# Tuning an antibody against a winged helix regulator

The antibody in this study covers a mixed surface: several helices, a pair of neighboring strands and the loops that join them. That surface belongs to a winged helix-turn-helix transcriptional regulator from Actinomycetes. Nothing here was measured in an assay, and all structures and effects on binding are a model's predictions.

The target sequence: MNDENPQLAPYAAVSLIFSALSNPARSAIVHRLTESPCYVGELVEHLELSQPLVSQHLKVLRQANLVQAVRHGRQSRYQLMDEHVTHLFLDALHHTHEHAAQDREEELHDDDSVES

The starting antibody Fv: VH: DVQLQESGPSLVKPSQTLSLTCSVTGDPVSVNQWSWIRKFPGNRLEYMGFVDNNGNTYYNPSLKSRISITRDTSKNQYYLDLNSVTTEDTATYYCANLQNGYWGQGTLVTVSA VL: DIVLTQSPATLSVTPGNSVSLSCRASQSVSIYLHWYQQKSHESPRLLIKYASTLQSGIPSRFSGSGSGTDFTLSINSVETEDFGMYFCQQSKDYPRTFGGGTKLEIK

Folding the sequences together gives this model.
């Protein structure tokens, strides 16, 4: 029985997106798909994960509307759902790189100050 | 594997509607964002608009009252209509998916009396 | 609209030398800046997306760098097939906009 708070109900879908991305393997899949669409085998090779595991992660991403499968013959090619997913992910990734670079600059600046 | 090809008239008279078709092979038109871009004499590129995987559209405000972009998923085609053209609309018109870098060959449309 | 200003307008180079092409945005586009090559009578060819991601099939002598407002496309050891027009394009905001281009020509 579901007793969800109605003030929170509008956020269920966006919460699912972040839950789906809270796994490093799924984040790596999304990152690779920002470059180009991929077949499952290409993701398996690039990520060095088993095919059942990659397929399981793709199912989670698809259920969150982050990826879609396009049939090409007997295989499915995966791609990101839209540009919003691309920007969401790359903005988050870029933020982490700016934060890491800023922390390194602060460490170098503090060291230089002490030595001077 | 994804190919785009523009088709339509090469000559249009002022005040008429310019209508172009983009035929897509290799991917369904229903799964991507499909754009029209034009290149004026002098190599200036202008983004015109898109239709996306949900059928939503965007139009450049510079063209908003004159432009329409539609699609037909059963023919795997999408279309540009540009109303009330003038000689300043003379350009090479491209259909494209910018995210993946897919472009048609381009079609020159001359607007001349 | 976000204005992209490319410089130089024309760059003459002897094959084997290295070059850099500049693209400046009128406001930050973060990493959402892409590079195209267009040769005469051909459609644009995507070289690099998201500032630095080299596209499949593009030679490794091409590279991109930058974020925010200043971006650079570098070509190490230019080959004769590299001559043509180069455009930057931003996807931070709508409308998408393109730079005015840099013509790379043989010296």
């Amino acid at each position: 029985m579901n007793d969800e708070n109605p003030q929170l109900a509008p956020y269920a879908a966006v919460s699912l997106i972040f839950s789906a991305l809270s796994n490093p393997a799924r984040s790596a899949i999304v990152h690779r798909l920002t470059e180009s669409p991929c077949y499952v085998g290409e993701l398996v090779e690039h990520l060095e994960l088993s095919q059942p595991l990659v397929s399981q992660h793709l199912k989670v991403l698809r259920q969150a509307n982050l990826v879609q499968a396009v049939r090409h013959g007997r295989q499915s090619r995966y791609q990101l759902m839209d540009e919003h997913v691309t920007h969401l992910f790359l903005d988050a990734l870029h933020h982490t790189h700016e934060h890491a670079a800023q922390d390194r600059e602060e460490e170098l600046h503090d060291d230089d100050s002490v030595e001077s | 594997d994804v190919q785009l090809q523009e088709s339509g008239p090469s000559l249009v008279k002022p005040s008429q509607t310019l209508s172009l078709t983009c035929s897509v092979t290799g991917d369904p038109v229903s799964v991507n964002q499909w754009s029209w871009i034009r290149k004026f004499p002098g190599n200036r590129l202008e983004y015109m608009g898109f239709v996306d995987n949900n059928g939503n559209t965007y139009y450049n405000p510079s063209l908003k009252s004159r432009i329409s972009i539609t699609r037909d998923t059963s023919k795997n085609q999408y279309y540009l209509d540009l109303n009330s053209v003038t000689t300043e609309d003379t350009a090479t018109y491209y259909c494209a998916n910018l995210q993946n870098g897919y472009w048609g060959q381009g079609t020159l449309v001359t607007v001349s009396a | 609209d976000i204005v992209l200003t490319q410089s130089p307008a024309t760059l003459s180079v002897t094959p084997g030398n290295s070059v850099s092409l500049s693209c400046r945005a009128s406001q930050s586009v973060s990493i959402y800046l892409h590079w195209y090559q267009q040769k005469s009578h051909e459609s644009p060819r995507l070289l690099i997306k998201y500032a630095s991601t080299l596209q499949s099939g593009i030679p490794s002598r091409f590279s991109g760098s930058g974020s925010g407002t200043d971006f650079t496309l570098s070509i190490n050891s230019v080959e004769t097939e590299d001559f043509g027009m180069y455009f930057c394009q931003q996807s931070k905001d709508y409308p998408r906009t393109f730079g005015g281009g840099t013509k790379l020509e043989i010296k």

Antibody residues carry H: for the heavy chain or L: for the light chain, and are numbered sequentially along each chain. Residues without a prefix, such as histidine H72, are the target's. Each mutant is built on the running best, initially the starting antibody, and compared with it.

## H:N32Y/H:N100D

What happens when asparagines in CDR-H1 and CDR-H3 become tyrosine and aspartate? The mutant comes out far behind in the prediction. H:N32 had hydrogen bonded to Q79, and H:N100 had rested against P37. The model cannot place the mutant reliably, so there are no new contacts to explain the loss.

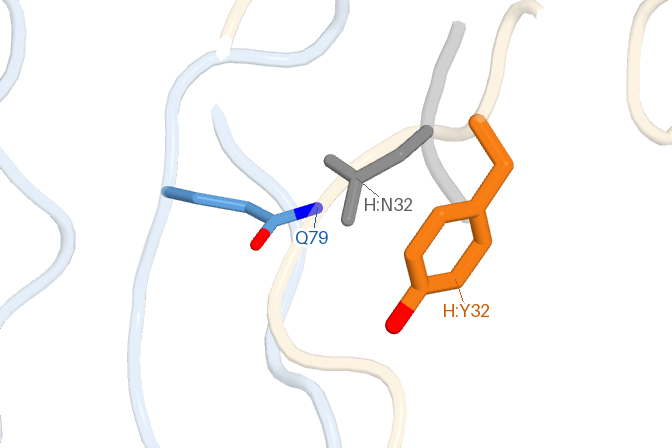
H:N32Y beside Q79, with the old side chain gray, the new one orange and target residues blue, as in all close-ups. Each close-up shows one of several predicted models, with close polar atoms joined by dashes; the text follows the consensus of the predictions, so the two can differ.

## H:P28S/H:S30I

How does CDR-H1 respond to serine and isoleucine? Binding is predicted to be much weaker. H:P28 lay against V70, while neither new residue holds a contact. H:V31 picks up Q79, but H:Q99 loses its hydrogen bond to T86. Removing proline may cost both a nonpolar contact and some loop rigidity.

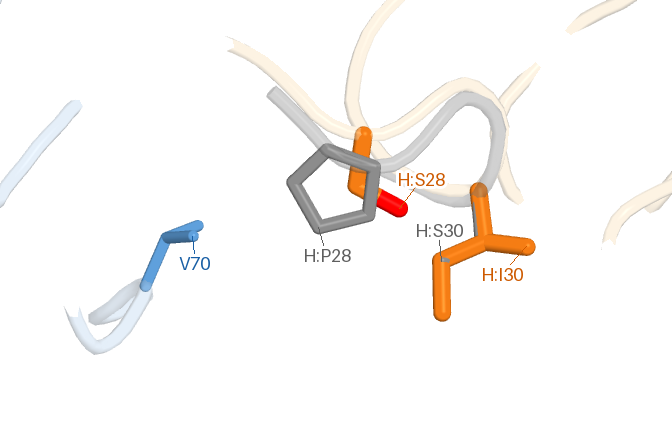
H:P28S/H:S30I near V70.

## H:D27Y/L:Y94R

What about tyrosine in CDR-H1 with arginine in CDR-L3? This pair falls far behind in the prediction. H:D27 had a hydrogen bond to H72 and a salt bridge to R77, and L:Y94 a hydrogen bond to E83. Tyrosine cannot replace that salt bridge, but the mutant's placement is too uncertain to show what either residue does.

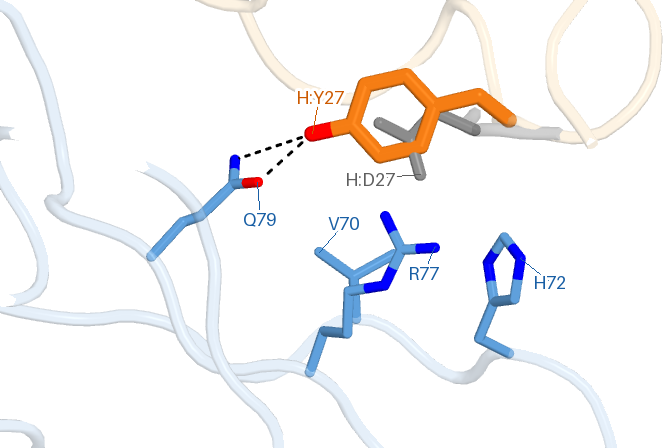
H:D27Y with V70, H72, R77 and Q79.

## H:N53R

Does a longer side chain suit CDR-H2? Yes, the mutant is predicted to bind more tightly. Asparagine hydrogen bonded to the backbone of M81. Arginine keeps that bond and also lies against the methionine, so the gain plausibly comes from burying its long aliphatic stem. H:N53R joins the running best.

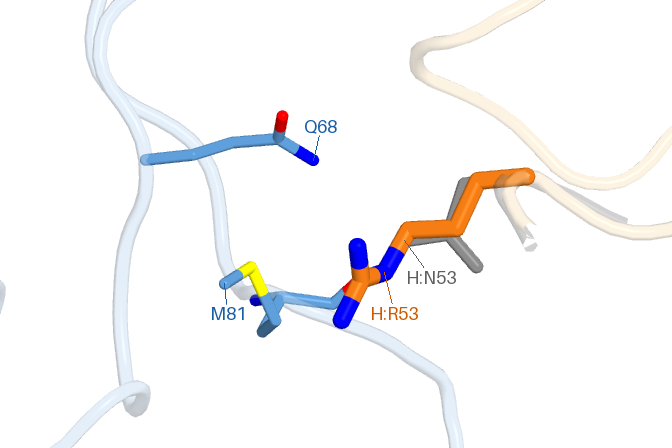
H:N53R with Q68 and M81.

## H:Q99M/H:N100Y

How does CDR-H3 fare with methionine and tyrosine? It comes out ahead in the prediction. H:Q99 hydrogen bonded to T86, whereas H:M99 nestles against L80, D82 and E83. H:Y100 keeps the asparagine's contact with P37 and extends to S36 and Q79. The broader packing seems to outweigh the lost bond to T86 and another lost between L:Y94 and E83. Both mutations are kept, with the credit shared.

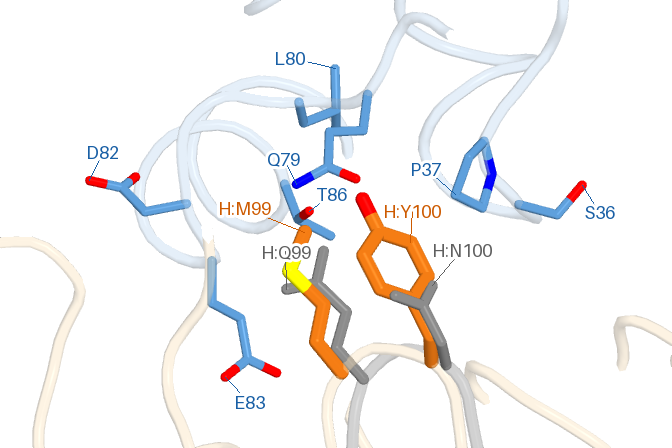
H:Q99M/H:N100Y among S36, P37, Q79, L80, D82, E83 and T86.

## H:R53Q/L:I31W

What do glutamine in CDR-H2 and tryptophan in CDR-L1 bring? Weaker predicted binding. H:Q53 hydrogen bonds to the M81 backbone but lacks arginine's packing there. L:I31 touched L90 and H94, and the bulkier tryptophan retains only H94. H:Y100 gains a bond to the L80 backbone, yet each mutation gives up a nonpolar contact, and either could be responsible.

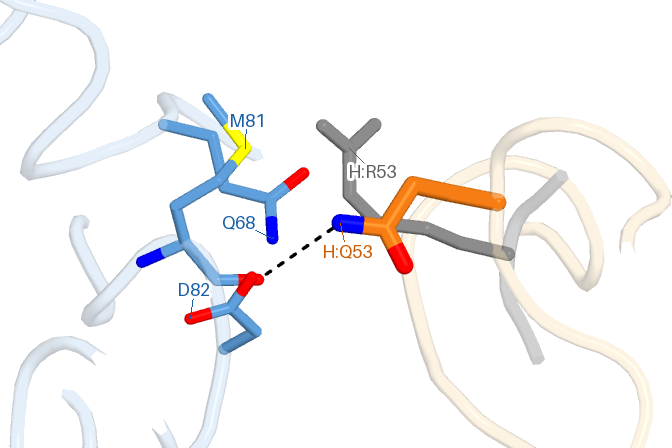
H:R53Q with Q68, M81 and D82.

## L:Y32D/L:Y50F

Can aspartate and phenylalanine stand in for these light-chain tyrosines? The prediction puts the mutant far behind. L:Y32 in CDR-L1 lay across H87, L90 and D91, hydrogen bonding to the D91 side chain and the backbones of H87 and D91. Aspartate manages only a bond to H87, and its charge probably sits poorly near D91.

In CDR-L2, L:F50 keeps the tyrosine's contacts with T86 and L90 but trades T34 for H87. Nearby, L:K49 leaves the T34 and E35 backbones for a salt bridge with E83. The lost ring at L:32 is the likelier cause, though the pair cannot prove it.

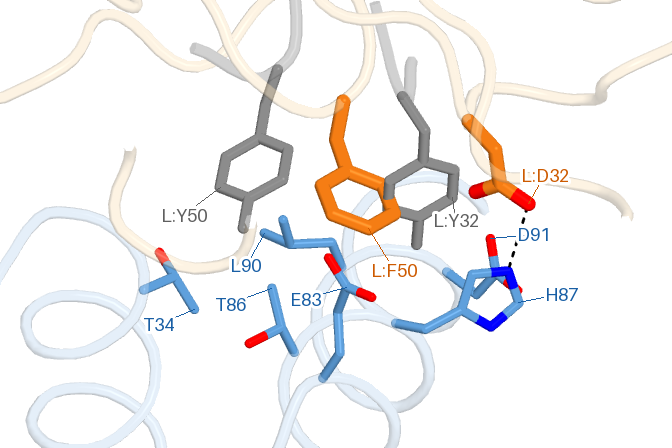
L:Y32D/L:Y50F with T34, E83, T86, H87, L90 and D91.

## H:R53Y

Does an aromatic ring work in arginine's place? Predicted binding is about the same. Tyrosine also rests on M81, and adds packing and a hydrogen bond with D82. Elsewhere, H:Y100 gains contacts with L33 and E35, while H:V31 loses its backbone bonds to Q68 and Q79. The tie suggests that covering M81 matters more than positive charge. Arginine stays in the running best.

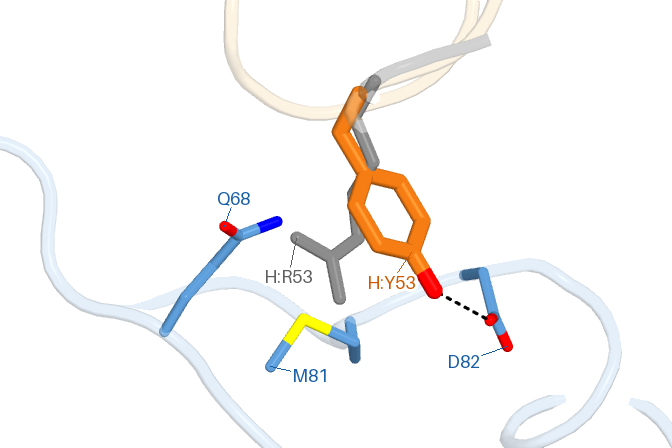
H:R53Y with Q68, M81 and D82.

## H:P28S

What does this serine do by itself? It is predicted to bind more weakly. The proline's contact with V70 disappears and serine makes none, even as H:R53 gains a salt bridge to D82. Proline thus appears useful in its own right, through packing or by shaping CDR-H1.

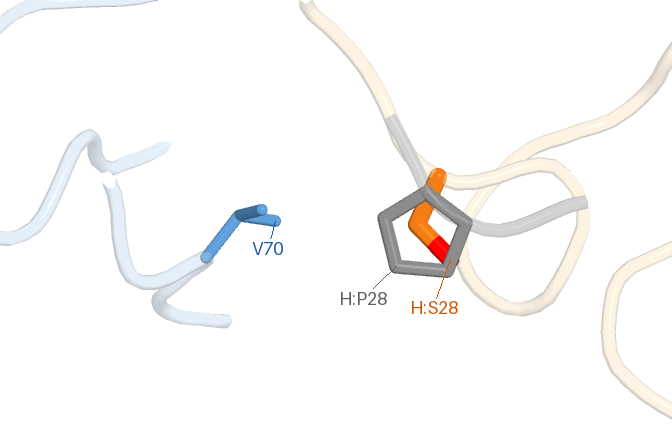
H:P28S beside V70.

## H:G26E/L:K49I

What follows from glutamate in CDR-H1 and isoleucine in the light-chain framework? The mutant moves ahead in the prediction. H:G26 reached H72 only through a backbone hydrogen bond, while glutamate both bonds to the histidine and leans against it. L:I49 gives up lysine's bonds to the T34 and E35 backbones but stays in contact with E35.

H:Y100 also gains E35 and hydrogen bonds to the backbones of L33 and L80, while H:V31 loses its bond to Q79. A closer fit around H72 or E35 may explain the gain, but neither mutation is tested alone. Both enter the running best.

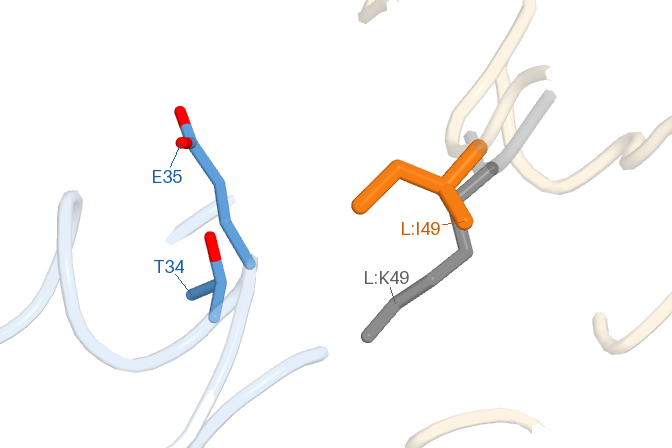
L:K49I with T34 and E35.

## H:D27S/L:I49R

How do serine in CDR-H1 and arginine in the framework compare? They come out behind in the prediction. H:D27 touched V70 and paired with R77, and serine does neither, although H:P28 now reaches V70. L:R49 keeps the E35 contact and restores the backbone bonds that lysine made. The missing salt bridge is a reasonable suspect, and the restored bonds are not enough to rescue the pair.

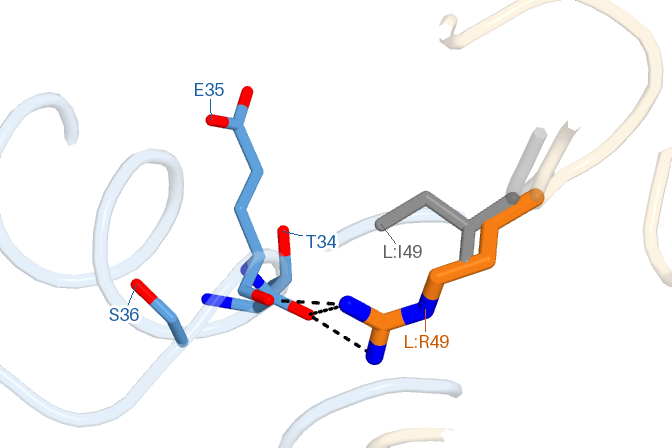
L:I49R with T34, E35 and S36.

## L:Y32H

Is a smaller ring enough in CDR-L1? No, histidine is predicted to bind more weakly. It still touches H87 and hydrogen bonds to D91, but loses tyrosine's backbone bonds and its packing with L90 and D91. Spanning this stretch of helix seems to take the longer ring and its hydroxyl.

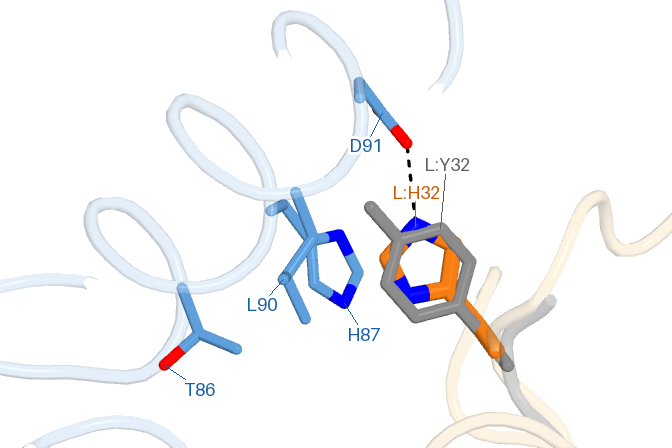
L:Y32H with T86, H87, L90 and D91.

## H:V31L/H:Y100H

What if CDR-H1 takes leucine and CDR-H3 histidine? Predicted binding weakens. H:L31 keeps valine's backbone bond to Q68 but loses V70, so a longer side chain need not reach more. H:Y100 touched E35, S36, P37 and Q79 and bonded to the L33 and L80 backbones; histidine retains only P37. Both losses may contribute.

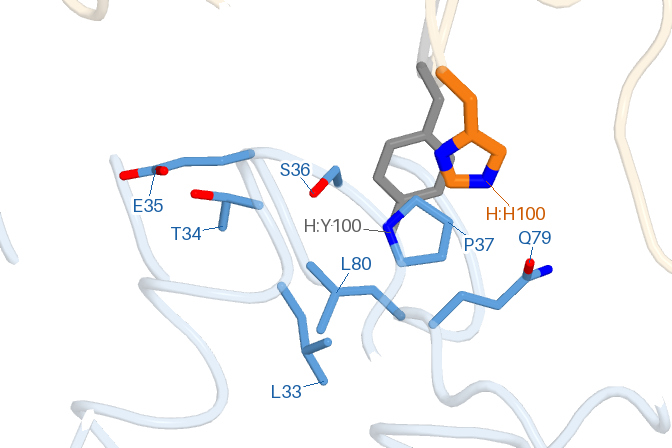
H:Y100H among L33, T34, E35, S36, P37, Q79 and L80.

## H:D52Y

What does tyrosine do at a CDR-H2 position with no steady contact? The mutant lands behind in the prediction. Unlike the aspartate, H:Y52 hydrogen bonds to D82, but its neighbor H:R53 no longer lies against M81. The new bond may come at the expense of more valuable packing.

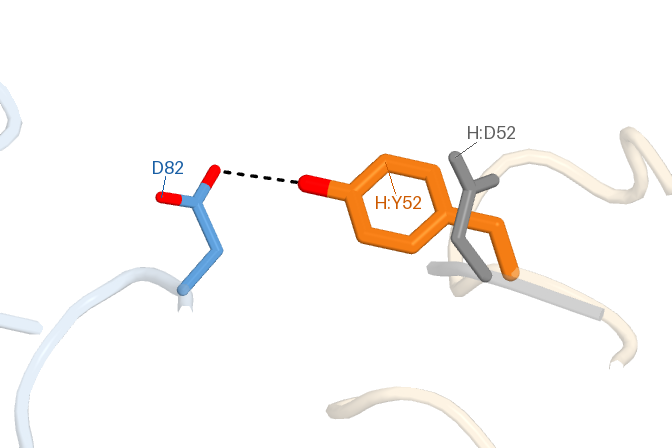
H:D52Y beside D82.

## H:Y100M

Can a flexible, nonpolar side chain replace the CDR-H3 ring? Methionine is predicted to bind far more weakly. It keeps P37 and Q79 but loses E35, S36 and the bonds to the L33 and L80 backbones, and H:M99 slips off L80 too. This single change suggests that the site rewards a broad ring with a polar tip, which may also steady its neighbor.

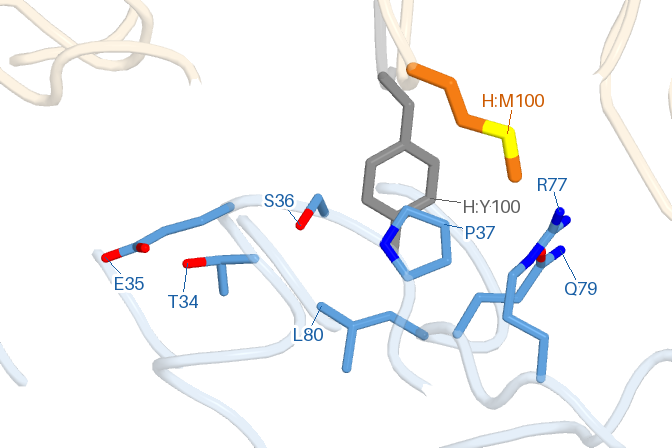
H:Y100M among T34, E35, S36, P37, R77, Q79 and L80.

## H:D27Y/H:R53N

How does tyrosine in CDR-H1 fare with the original asparagine back in CDR-H2? The pair comes out far behind in the prediction. H:Y27 abandons V70 and R77 to touch and hydrogen bond to Q79. Meanwhile, H:N32 loses its own bond to Q79 and H:V31 its bond to Q68. H:N53 retains none of arginine's contacts with M81 and D82. Tyrosine may be displacing its neighbors, but undoing an earlier gain probably costs something too.

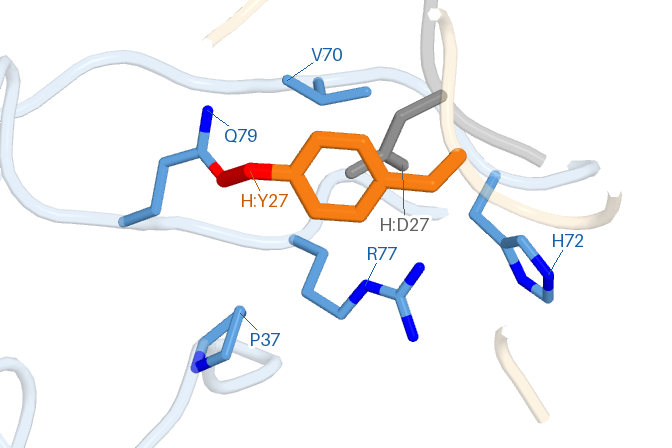
H:D27Y with P37, V70, H72, R77 and Q79.

## L:Y32Q/L:Y50R

What happens with glutamine and arginine in place of the light-chain tyrosines? Predicted binding is much weaker. L:Q32 merely grazes H87, losing the ring's spread along the helix and its hydrogen bonds. L:R50 keeps L90 but loses T34 and T86, and L:I31 lets go of L90 and H94. Flexible polar chains seem to cover this helix poorly.

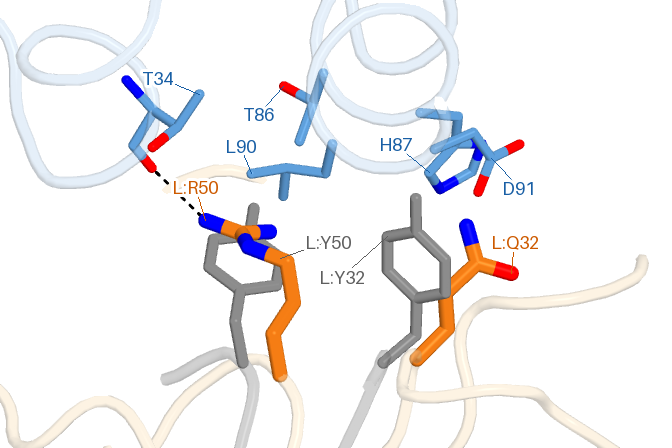
L:Y32Q/L:Y50R with T34, T86, H87, L90 and D91.

## The resulting antibody

The best design overall carries H:G26E/H:N53R/H:Q99M/H:N100Y/L:K49I. It is predicted to bind far more tightly than the starting antibody, and the model is confident of its interface.

Its sequences: VH: DVQLQESGPSLVKPSQTLSLTCSVTEDPVSVNQWSWIRKFPGNRLEYMGFVDRNGNTYYNPSLKSRISITRDTSKNQYYLDLNSVTTEDTATYYCANLMYGYWGQGTLVTVSA VL: DIVLTQSPATLSVTPGNSVSLSCRASQSVSIYLHWYQQKSHESPRLLIIYASTLQSGIPSRFSGSGSGTDFTLSINSVETEDFGMYFCQQSKDYPRTFGGGTKLEIK

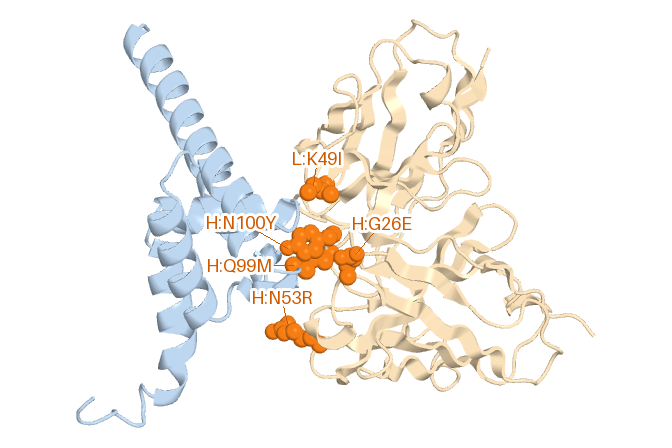
The final complex, with the target pale blue, the antibody pale orange and side chains that differ from the start as orange spheres.

## What this target wants

The predictions favor tyrosine at H:100 and L:32, where it combines broad packing with hydrogen bonds to the target's backbone. H:Y100 bridges the L33 to P37 segment and the strand carrying Q79 and L80, while L:Y32 spans H87, L90 and D91. Every replacement of either tyrosine falls behind, including a single mutation at each site.

Around L80 to E83, they favor side chains large enough to lie along the surface: arginine or tyrosine at H:53, and methionine at H:99, tested only together with H:Y100. On the strands, they favor proline at H:28 and aspartate at H:27 facing R77, though the aspartate is never changed alone. H:E26 at H72 and L:I49 at E35 are supported as a pair.

H:V31, H:N32, L:I31 and L:Y50 also hold the modelled interface, as do the untested L:T53, L:S91 and L:R96, the last forming a salt bridge with E83. The predictions argue against shrinking the key tyrosines, removing the charge opposite R77, or placing a bulky ring at H:52. On this surface, an added hydrogen bond tends not to make up for lost packing.